Target, the Arabidopsis thaliana BTB/POZ domain-containing protein At4g08455 (possibly one domain of it): MRCISCREEYLPRNAGTCKECYVEAGETEEELKREIDDLKAKVAFLRLSSSLDHGTSSTSRSFTDVVLIASEDNAGSPPIPAHKSVLVSRSPVFKAMLENEMEESLSGTIKISDVSYDALRTFVYYLYTAEACLDEQMACDLLVMSEKYQVKHLKSYCERFLVTKLSPDNSLMTYAFAHQHNAKHVLDAALSQIVENMDKLTKREEYMELVEKDPRLIVEIYEAYLSKQVNTAAGGTSTSKTS

Starting antibody Fv, heavy-chain and light-chain variable domains: VH: EVQLVESGAEVKKPGSSVKVSCKASGGTFSGYTISWVRQAPGQGLEWMGKIIPIWGTARYAQKFQGRVTITADESTSTAYMELSSLRSEDTAVYYCARSPIFYWFHGFDYWGQGTTVTVSS VL: QSALTQPASVSGSLGQSVTISCTGTSSDVGGHNYVSWYQQHPGKAPNLMIYDVSKRSGVSNRFSGSKSGNTASLTISGLQAEDEADYYCSSYTDSNKWVFGGGTKLTVL

Predicted starting complex, target first:
Amino acid sequence: MRCISCREEYLPRNAGTCKECYVEAGETEEELKREIDDLKAKVAFLRLSSSLDHGTSSTSRSFTDVVLIASEDNAGSPPIPAHKSVLVSRSPVFKAMLENEMEESLSGTIKISDVSYDALRTFVYYLYTAEACLDEQMACDLLVMSEKYQVKHLKSYCERFLVTKLSPDNSLMTYAFAHQHNAKHVLDAALSQIVENMDKLTKREEYMELVEKDPRLIVEIYEAYLSKQVNTAAGGTSTSKTS
Amino acid sequence: EVQLVESGAEVKKPGSSVKVSCKASGGTFSGYTISWVRQAPGQGLEWMGKIIPIWGTARYAQKFQGRVTITADESTSTAYMELSSLRSEDTAVYYCARSPIFYWFHGFDYWGQGTTVTVSS
Amino acid sequence: QSALTQPASVSGSLGQSVTISCTGTSSDVGGHNYVSWYQQHPGKAPNLMIYDVSKRSGVSNRFSGSKSGNTASLTISGLQAEDEADYYCSSYTDSNKWVFGGGTKLTVL
């Protein structure tokens, strides 16, 4: 039997891997587990208290100095108390807003339109904890917010989530969405789905709508498709001649 | 608190046009499609057409092709439906409804409150 | 025009189950089409209950969807008085357009 890792011959005791590669993989796994535990401890030390998510409703003694308000003041959405220091450390946009004596810095109120209370609360929670509970709608909302406020870590987090939700059926619209919002990881994944399903997707009305909207995106799709075909053909042409 | 809020009721004469607005709030406008669905008194639901705001493209049911125009303004998160050459049989409640782009083919998860359009002489 | 056929009405007693059918063709129900179901109380907008065969979040487990051949079905178990409403099926067709069924009035006895 050949080891699938080092390709040396061995007796079939550990199906597909030799004893030395199996032991080395186990030692590497334990080293990575220790590193993960160390990183978790560091994150726990650095993470701001999740009690801010509860707002310690009985007190403003958490030293918050700014509030964020979703959509409209008069809609009855609760204000979200926060710390200017956290906002400015996580977002260059909040930094510029709050350090430059703008209206928000002076009033202590940041009004954010076209966002739900739940999305805004989740966004703020992420600035404190680097965690968010996502669904597809929340991920889209937070992606747009992360672009607006330049929170790159959150943008990447939303992109990874949305990539797991891609399918051939949603790939054309997702491609256009990702293109508009500069979501490169989602864009690349959607493009891959489109190229793999070209024969089905080019027959859909959504494809014709995309052609109508922006033929340059269609050119990108065909260039990616052609590049895949050329790589496949190149792999085959070198075997025809050795003399 | 995703909401779709439509413009108010309208009374129109035959042969005129009506334009109904649908303002979306509590979500990313470019992250979903908007459809218009009408319901005549005592009747069922009838899909009129859709717009994909991120593309700006619209598609219409064959019955309304040539009479309906659906548009969107991303800067105000508002969709519009204009129906021309009104007849008495166009008297109905007009709904806007949305579908998120990742599963837009699954149906309409949020609806406006409906706009009553009455066409009478 | 309505491309999907629903019974005009169905009835059931409190606590029983009812099933509402939605019949179309291979181009609107029977293929890879997604069928959704809406509940509409008088004077209100429709409310999405089921998309494909999955229940929308927040909808009671008493509501379930299924599909076999060219027929989709909505089943409501443990009928309650508030279930009395109009029910519509809808699908996204192979021609990339939405269609609705004619609607079914559910009466709870």

Residues were numbered sequentially along each chain shown, without an antibody numbering scheme. All structures and outcomes here were computed predictions, untested by experiment.

The site was mostly helical. Target Met173, Ala176 and Phe177 formed a nonpolar patch, covered by heavy-chain CDR-H2 and CDR-H3. Acidic target residues lay around it: Glu136 met CDR-H3, Asp141 met CDR-H1, and Glu205, Glu209 and Glu212 faced basic side chains in CDR-H2. The light chain reached target Asp169, Glu205 and Glu206. Each design was made from, and compared with, the best one so far, called the reference.

## Design 1: heavy-chain Y103R

Heavy-chain Y103R, in CDR-H3, ranked lower than the starting design, which remained the reference. The tyrosine had rested against target Glu136, and arginine formed a salt bridge with that residue. Elsewhere, heavy-chain Arg59 replaced Lys50 as the salt-bridge partner of target Glu209, and heavy-chain Trp55 lost contact with target Leu210 and Lys213. The new charge pair may have been too little to repay the lost aromatic packing.

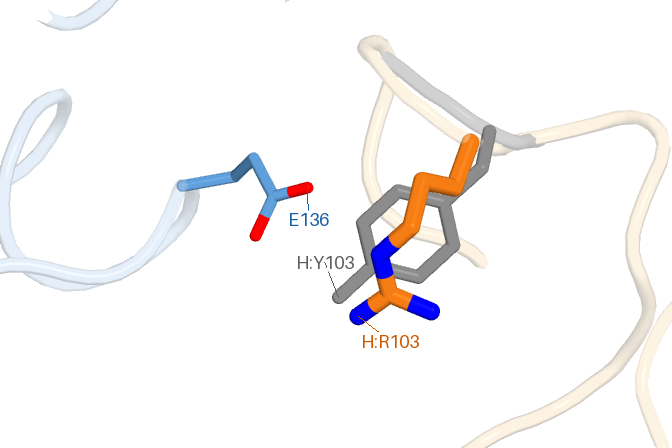
Heavy-chain Y103R beside target Glu136, with the old side chain in gray, the new one in orange and the target in blue. Only one of the repeated predictions is pictured each time, with dashes for its possible hydrogen bonds; a bond that most other predictions lack is treated as absent in the text.

## Design 2: heavy-chain G31N

With G31N in heavy-chain CDR-H1, the antibody was predicted to bind far worse, and glycine was retained. Gly31 had only grazed target Phe177. The asparagine variant could not be placed reliably on the target, so no contacts were available to explain the drop.

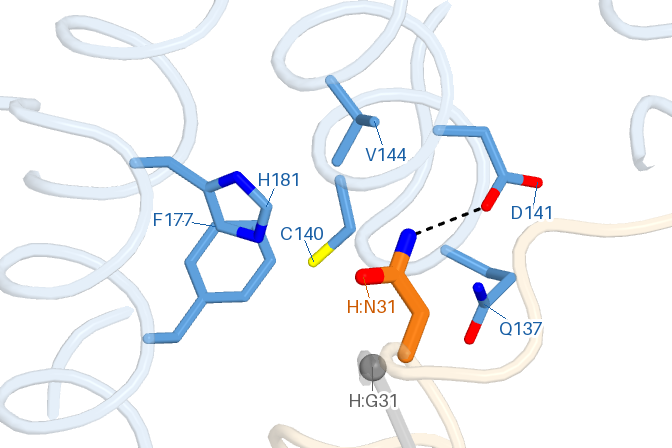
Heavy-chain G31N among target Gln137, Cys140, Asp141, Val144, Phe177 and His181.

## Design 3: heavy-chain G31S

Heavy-chain G31S ranked higher and became the reference. Where glycine had offered almost no contact, serine made a hydrogen bond to target Gln137 and fitted against target Cys140 and Phe177. Its short side chain probably filled a small gap while giving its hydroxyl a polar partner.

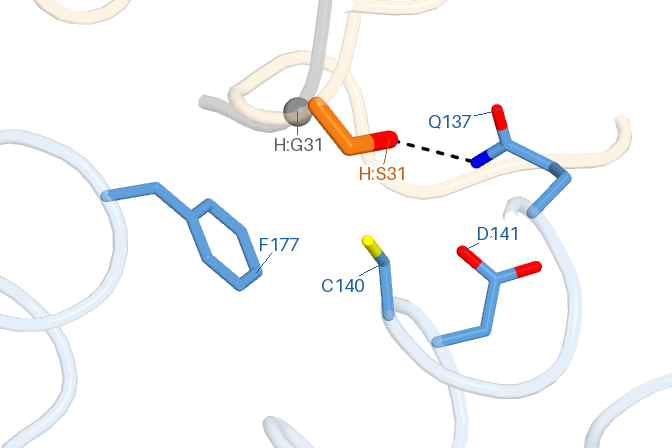
Heavy-chain G31S with target Gln137, Cys140, Asp141 and Phe177.

## Design 4: light-chain N96D

The light-chain CDR-L3 substitution N96D lowered the ranking and was dropped. Asparagine had lain against target Glu205. Aspartate kept that contact, adding a hydrogen bond to the Glu205 backbone and a salt bridge to target Arg204, but it also brought a negative charge close to the Glu205 carboxylate. Heavy-chain Lys50 lost its salt bridge to target Glu209 as well. Repulsion on this acidic stretch may have outweighed the added bonds.

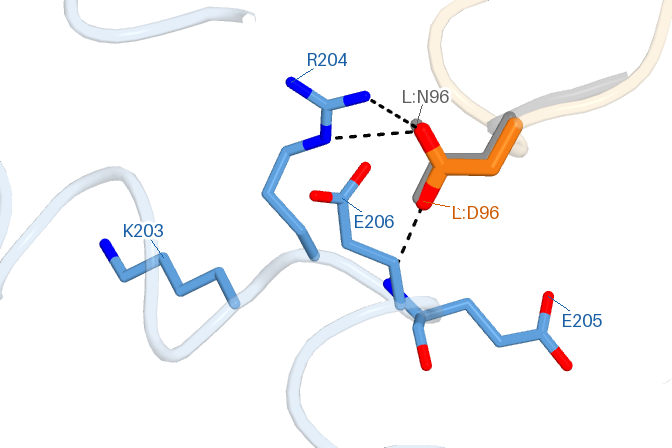
Light-chain N96D alongside target Lys203, Arg204, Glu205 and Glu206.

## Design 5: heavy-chain W55G

Predicted binding was worse with heavy-chain W55G, in CDR-H2, so the reference stood. Tryptophan had occupied a pocket lined by target Leu172, Met173, Ala176 and Leu210, together with Glu206, Glu209 and Lys213. Glycine left only a marginal contact with Lys213. Heavy-chain Thr33 and Ile54 also lost their respective contacts with target Met173 and Phe177, suggesting that emptying the pocket loosened the packing around it.

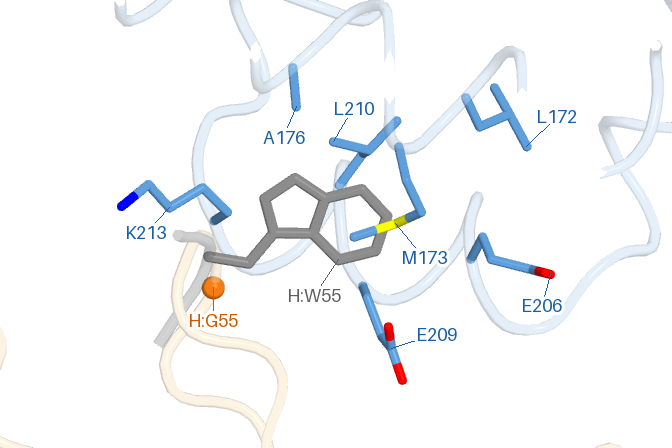
Heavy-chain W55G with target Leu172, Met173, Ala176, Glu206, Glu209, Leu210 and Lys213.

## Design 6: heavy-chain W55F

The design carrying heavy-chain W55F was predicted to bind better, and Phe55 joined Ser31 in the reference. Phenylalanine reached the same target residues as tryptophan. Nearby, the backbone of heavy-chain Ile54 gained a hydrogen bond to target Lys213 and heavy-chain Thr57 reached target Glu212, although heavy-chain Phe105 lost contact with target Asn170. The smaller ring plausibly kept the pocket filled while letting CDR-H2 settle more closely.

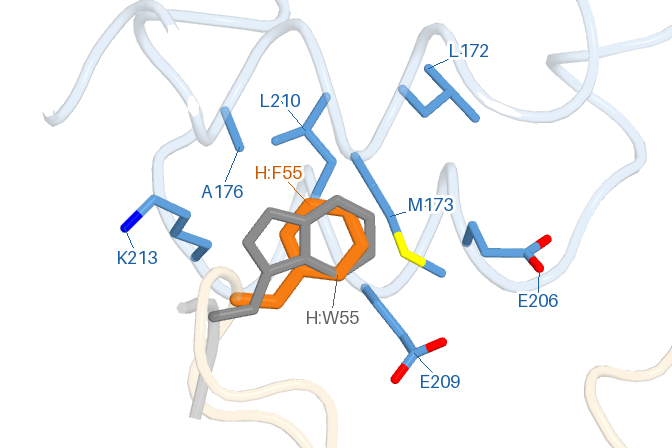
Heavy-chain W55F amid target Leu172, Met173, Ala176, Glu206, Glu209, Leu210 and Lys213.

## Design 7: heavy-chain R59Y

Heavy-chain R59Y, also in CDR-H2, ranked far lower and was not kept. Arginine had formed salt bridges with target Glu205 and Glu212 while lying along Glu205 and Glu209. Tyrosine preserved the packing and hydrogen-bonded to Glu209, but a neutral side chain could not replace the charge pairs. The bridge from heavy-chain Lys50 to target Glu209 also disappeared. Positive charge therefore seemed important opposite this cluster of glutamates.

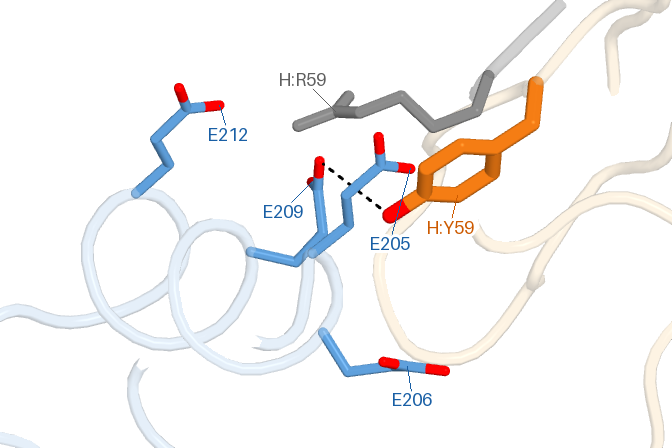
Heavy-chain R59Y facing target Glu205, Glu206, Glu209 and Glu212.

## Design 8: heavy-chain S31N

The heavy-chain substitution S31N gave far worse predicted binding, and serine stayed. Serine had bonded to target Gln137 and touched Cys140 and Phe177, whereas the asparagine design had no dependable bound arrangement to inspect. Asparagine had now fared poorly against both glycine and serine, so loss of the serine hydrogen bond was unlikely to be the whole cause.

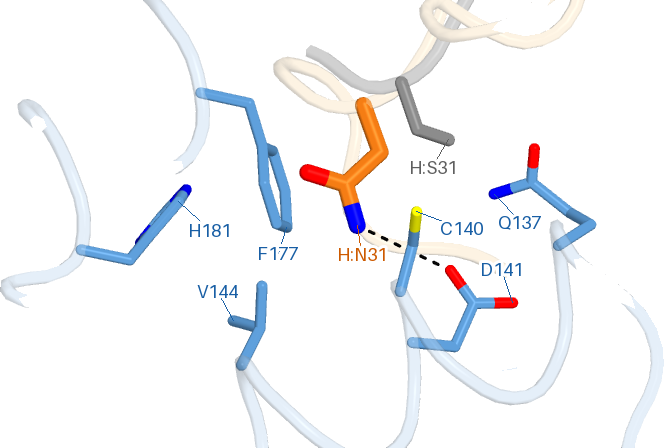
Heavy-chain S31N near target Gln137, Cys140, Asp141, Val144, Phe177 and His181.

## Design 9: heavy-chain S31E

Heavy-chain S31E ranked far below the reference and was set aside. The modelled complex was too uncertain to show what replaced the serine contacts. A long, charged side chain might be hard to accommodate beside target Cys140 and Phe177, especially with target Asp141 nearby, but that remained an inference from chemistry.

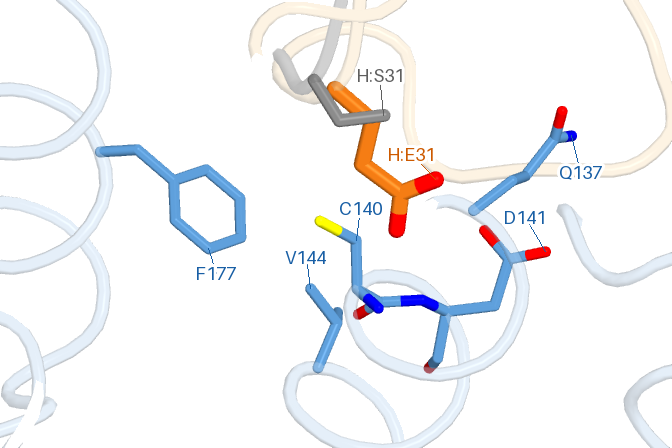
Heavy-chain S31E with target Gln137, Cys140, Asp141, Val144 and Phe177.

## Design 10: heavy-chain F105L

In heavy-chain CDR-H3, F105L raised the ranking and was carried forward with Ser31 and Phe55. Leucine lay against target Asp169 just as phenylalanine had, and light-chain Tyr92 lost its hydrogen bond to target Glu206. These contacts did not explain the gain. Possibly a smaller aliphatic group was easier to seat than a ring on this polar part of the target.

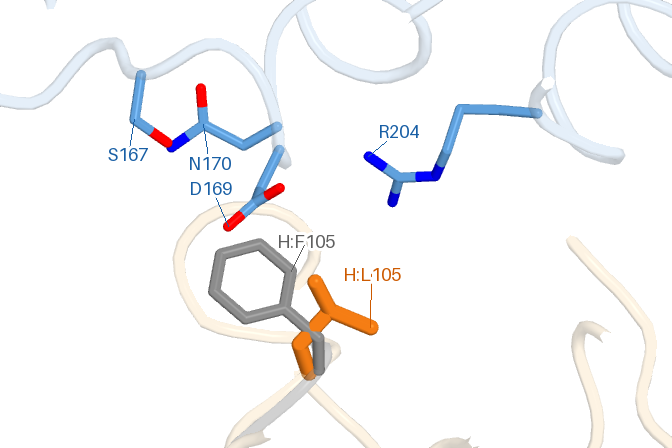
Heavy-chain F105L beside target Ser167, Asp169, Asn170 and Arg204.

## Design 11: heavy-chain G26H

Heavy-chain G26H, in CDR-H1, ranked about level with the reference and was not adopted. Histidine made fuller contact with target Ser116, a loop residue that glycine had merely brushed, and heavy-chain Thr28 reached target Phe177. Meanwhile, heavy-chain Ile54 and Phe55 lost their contacts with target Lys213, and heavy-chain Thr57 parted from target Glu212. Gains in one antibody loop may have offset losses in the other.

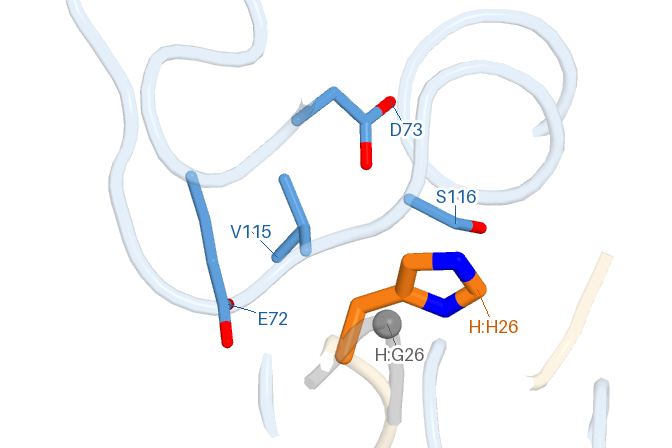
Heavy-chain G26H near target Glu72, Asp73, Val115 and Ser116.

## Design 12: light-chain N96G

Predicted binding was essentially unchanged by light-chain N96G, and the reference kept asparagine. Removing the side chain gave up most of the contact with target Glu205. Elsewhere, target Glu206 gained a salt bridge from heavy-chain Lys50 and a hydrogen bond from light-chain Tyr92, while heavy-chain Ser31 lost contact with target Phe177. The asparagine apparently contributed little, or the shifts made up for its absence.

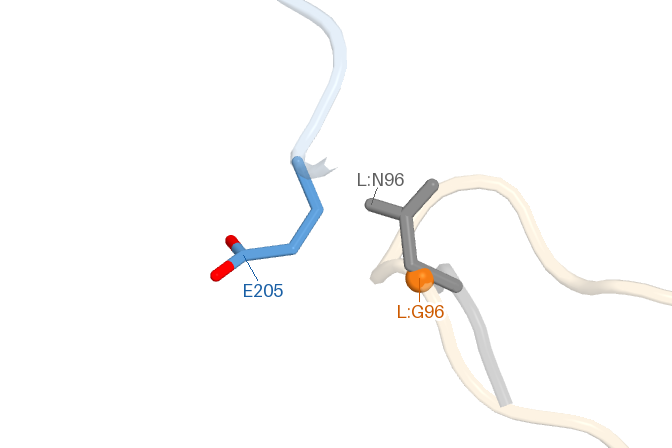
Light-chain N96G next to target Glu205.

## Design 13: heavy-chain S31I

With heavy-chain S31I the design ranked lower, so serine was retained. Isoleucine touched target Gln137, Cys140 and Phe177 but had no hydroxyl to bond with Gln137. Heavy-chain Ile101 lost its contact with target Phe177, and heavy-chain Tyr103 its hydrogen bond to target Glu136. The penalty was milder than for asparagine or glutamate, suggesting that this partly nonpolar spot tolerated extra bulk better when that bulk was hydrophobic.

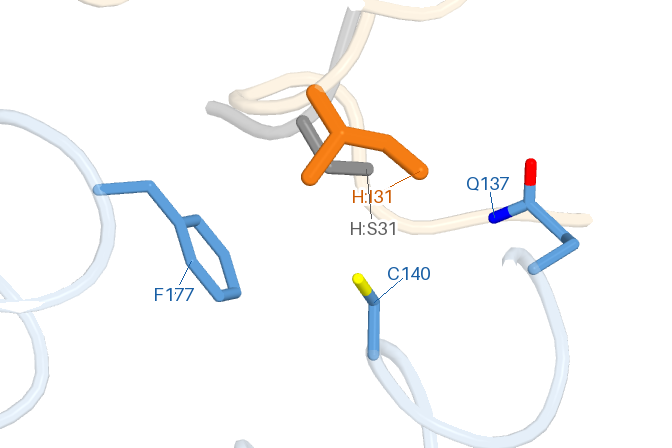
Heavy-chain S31I with target Gln137, Cys140 and Phe177.

## Design 14: light-chain N96S

Light-chain N96S left the ranking about the same and was not carried forward. Serine touched target Glu205 as asparagine had, and heavy-chain Lys50 and light-chain Tyr92 engaged target Glu206, as in the glycine design. Heavy-chain Glu74 lost its hydrogen bond to target Gln180. Among the residues tried at light-chain position 96, only aspartate ranked lower, albeit against an earlier reference, which pointed to charge mattering more than size.

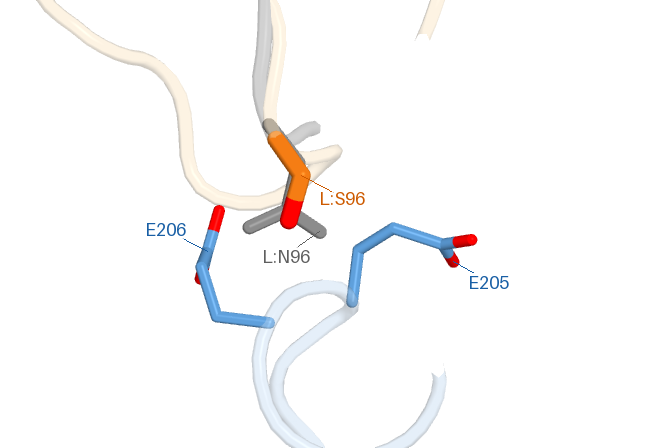
Light-chain N96S beside target Glu205 and Glu206.

## Final design and target preferences

The best design overall was design 10, carrying heavy-chain G31S+W55F+F105L: VH: EVQLVESGAEVKKPGSSVKVSCKASGGTFSSYTISWVRQAPGQGLEWMGKIIPIFGTARYAQKFQGRVTITADESTSTAYMELSSLRSEDTAVYYCARSPIFYWLHGFDYWGQGTTVTVSS VL: QSALTQPASVSGSLGQSVTISCTGTSSDVGGHNYVSWYQQHPGKAPNLMIYDVSKRSGVSNRFSGSKSGNTASLTISGLQAEDEADYYCSSYTDSNKWVFGGGTKLTVL

It ranked far higher than the start, and its interface was modelled with confidence.

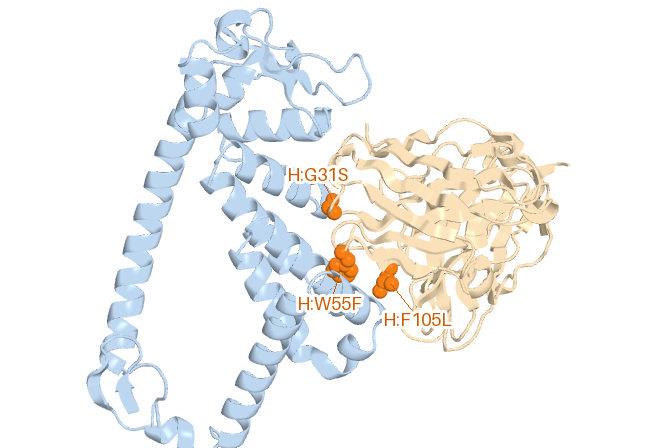
The whole final complex, with the target in pale blue, the antibody in pale orange and the side chains that differ from the start as orange spheres.

The predictions favored a binder that covered the nonpolar patch around target Met173 and Phe177 and met the neighboring glutamates with positive charge. The heavy chain carried most of this interface. Its position 55 did best with an aromatic ring, phenylalanine ranking above tryptophan and glycine below it. Heavy-chain position 31 favored serine, small and able to bond with target Gln137. Heavy-chain position 59 strongly favored arginine over tyrosine opposite target Glu205 and Glu212, and heavy-chain position 105 favored leucine over phenylalanine, for reasons the contacts left open. Heavy-chain Ile52, Ile54, Ile101, Phe102 and Trp104 supplied further nonpolar contact but were never varied.

The changes to avoid, by these predictions, were asparagine or glutamate at heavy-chain 31 and, less severely, isoleucine there, along with an empty pocket at heavy-chain 55 and loss of the charge at heavy-chain 59. Arginine at heavy-chain 103 and aspartate at light-chain 96 were also disfavored, even though each formed a new salt bridge. Histidine at heavy-chain 26 and small neutral residues at light-chain 96 made little difference.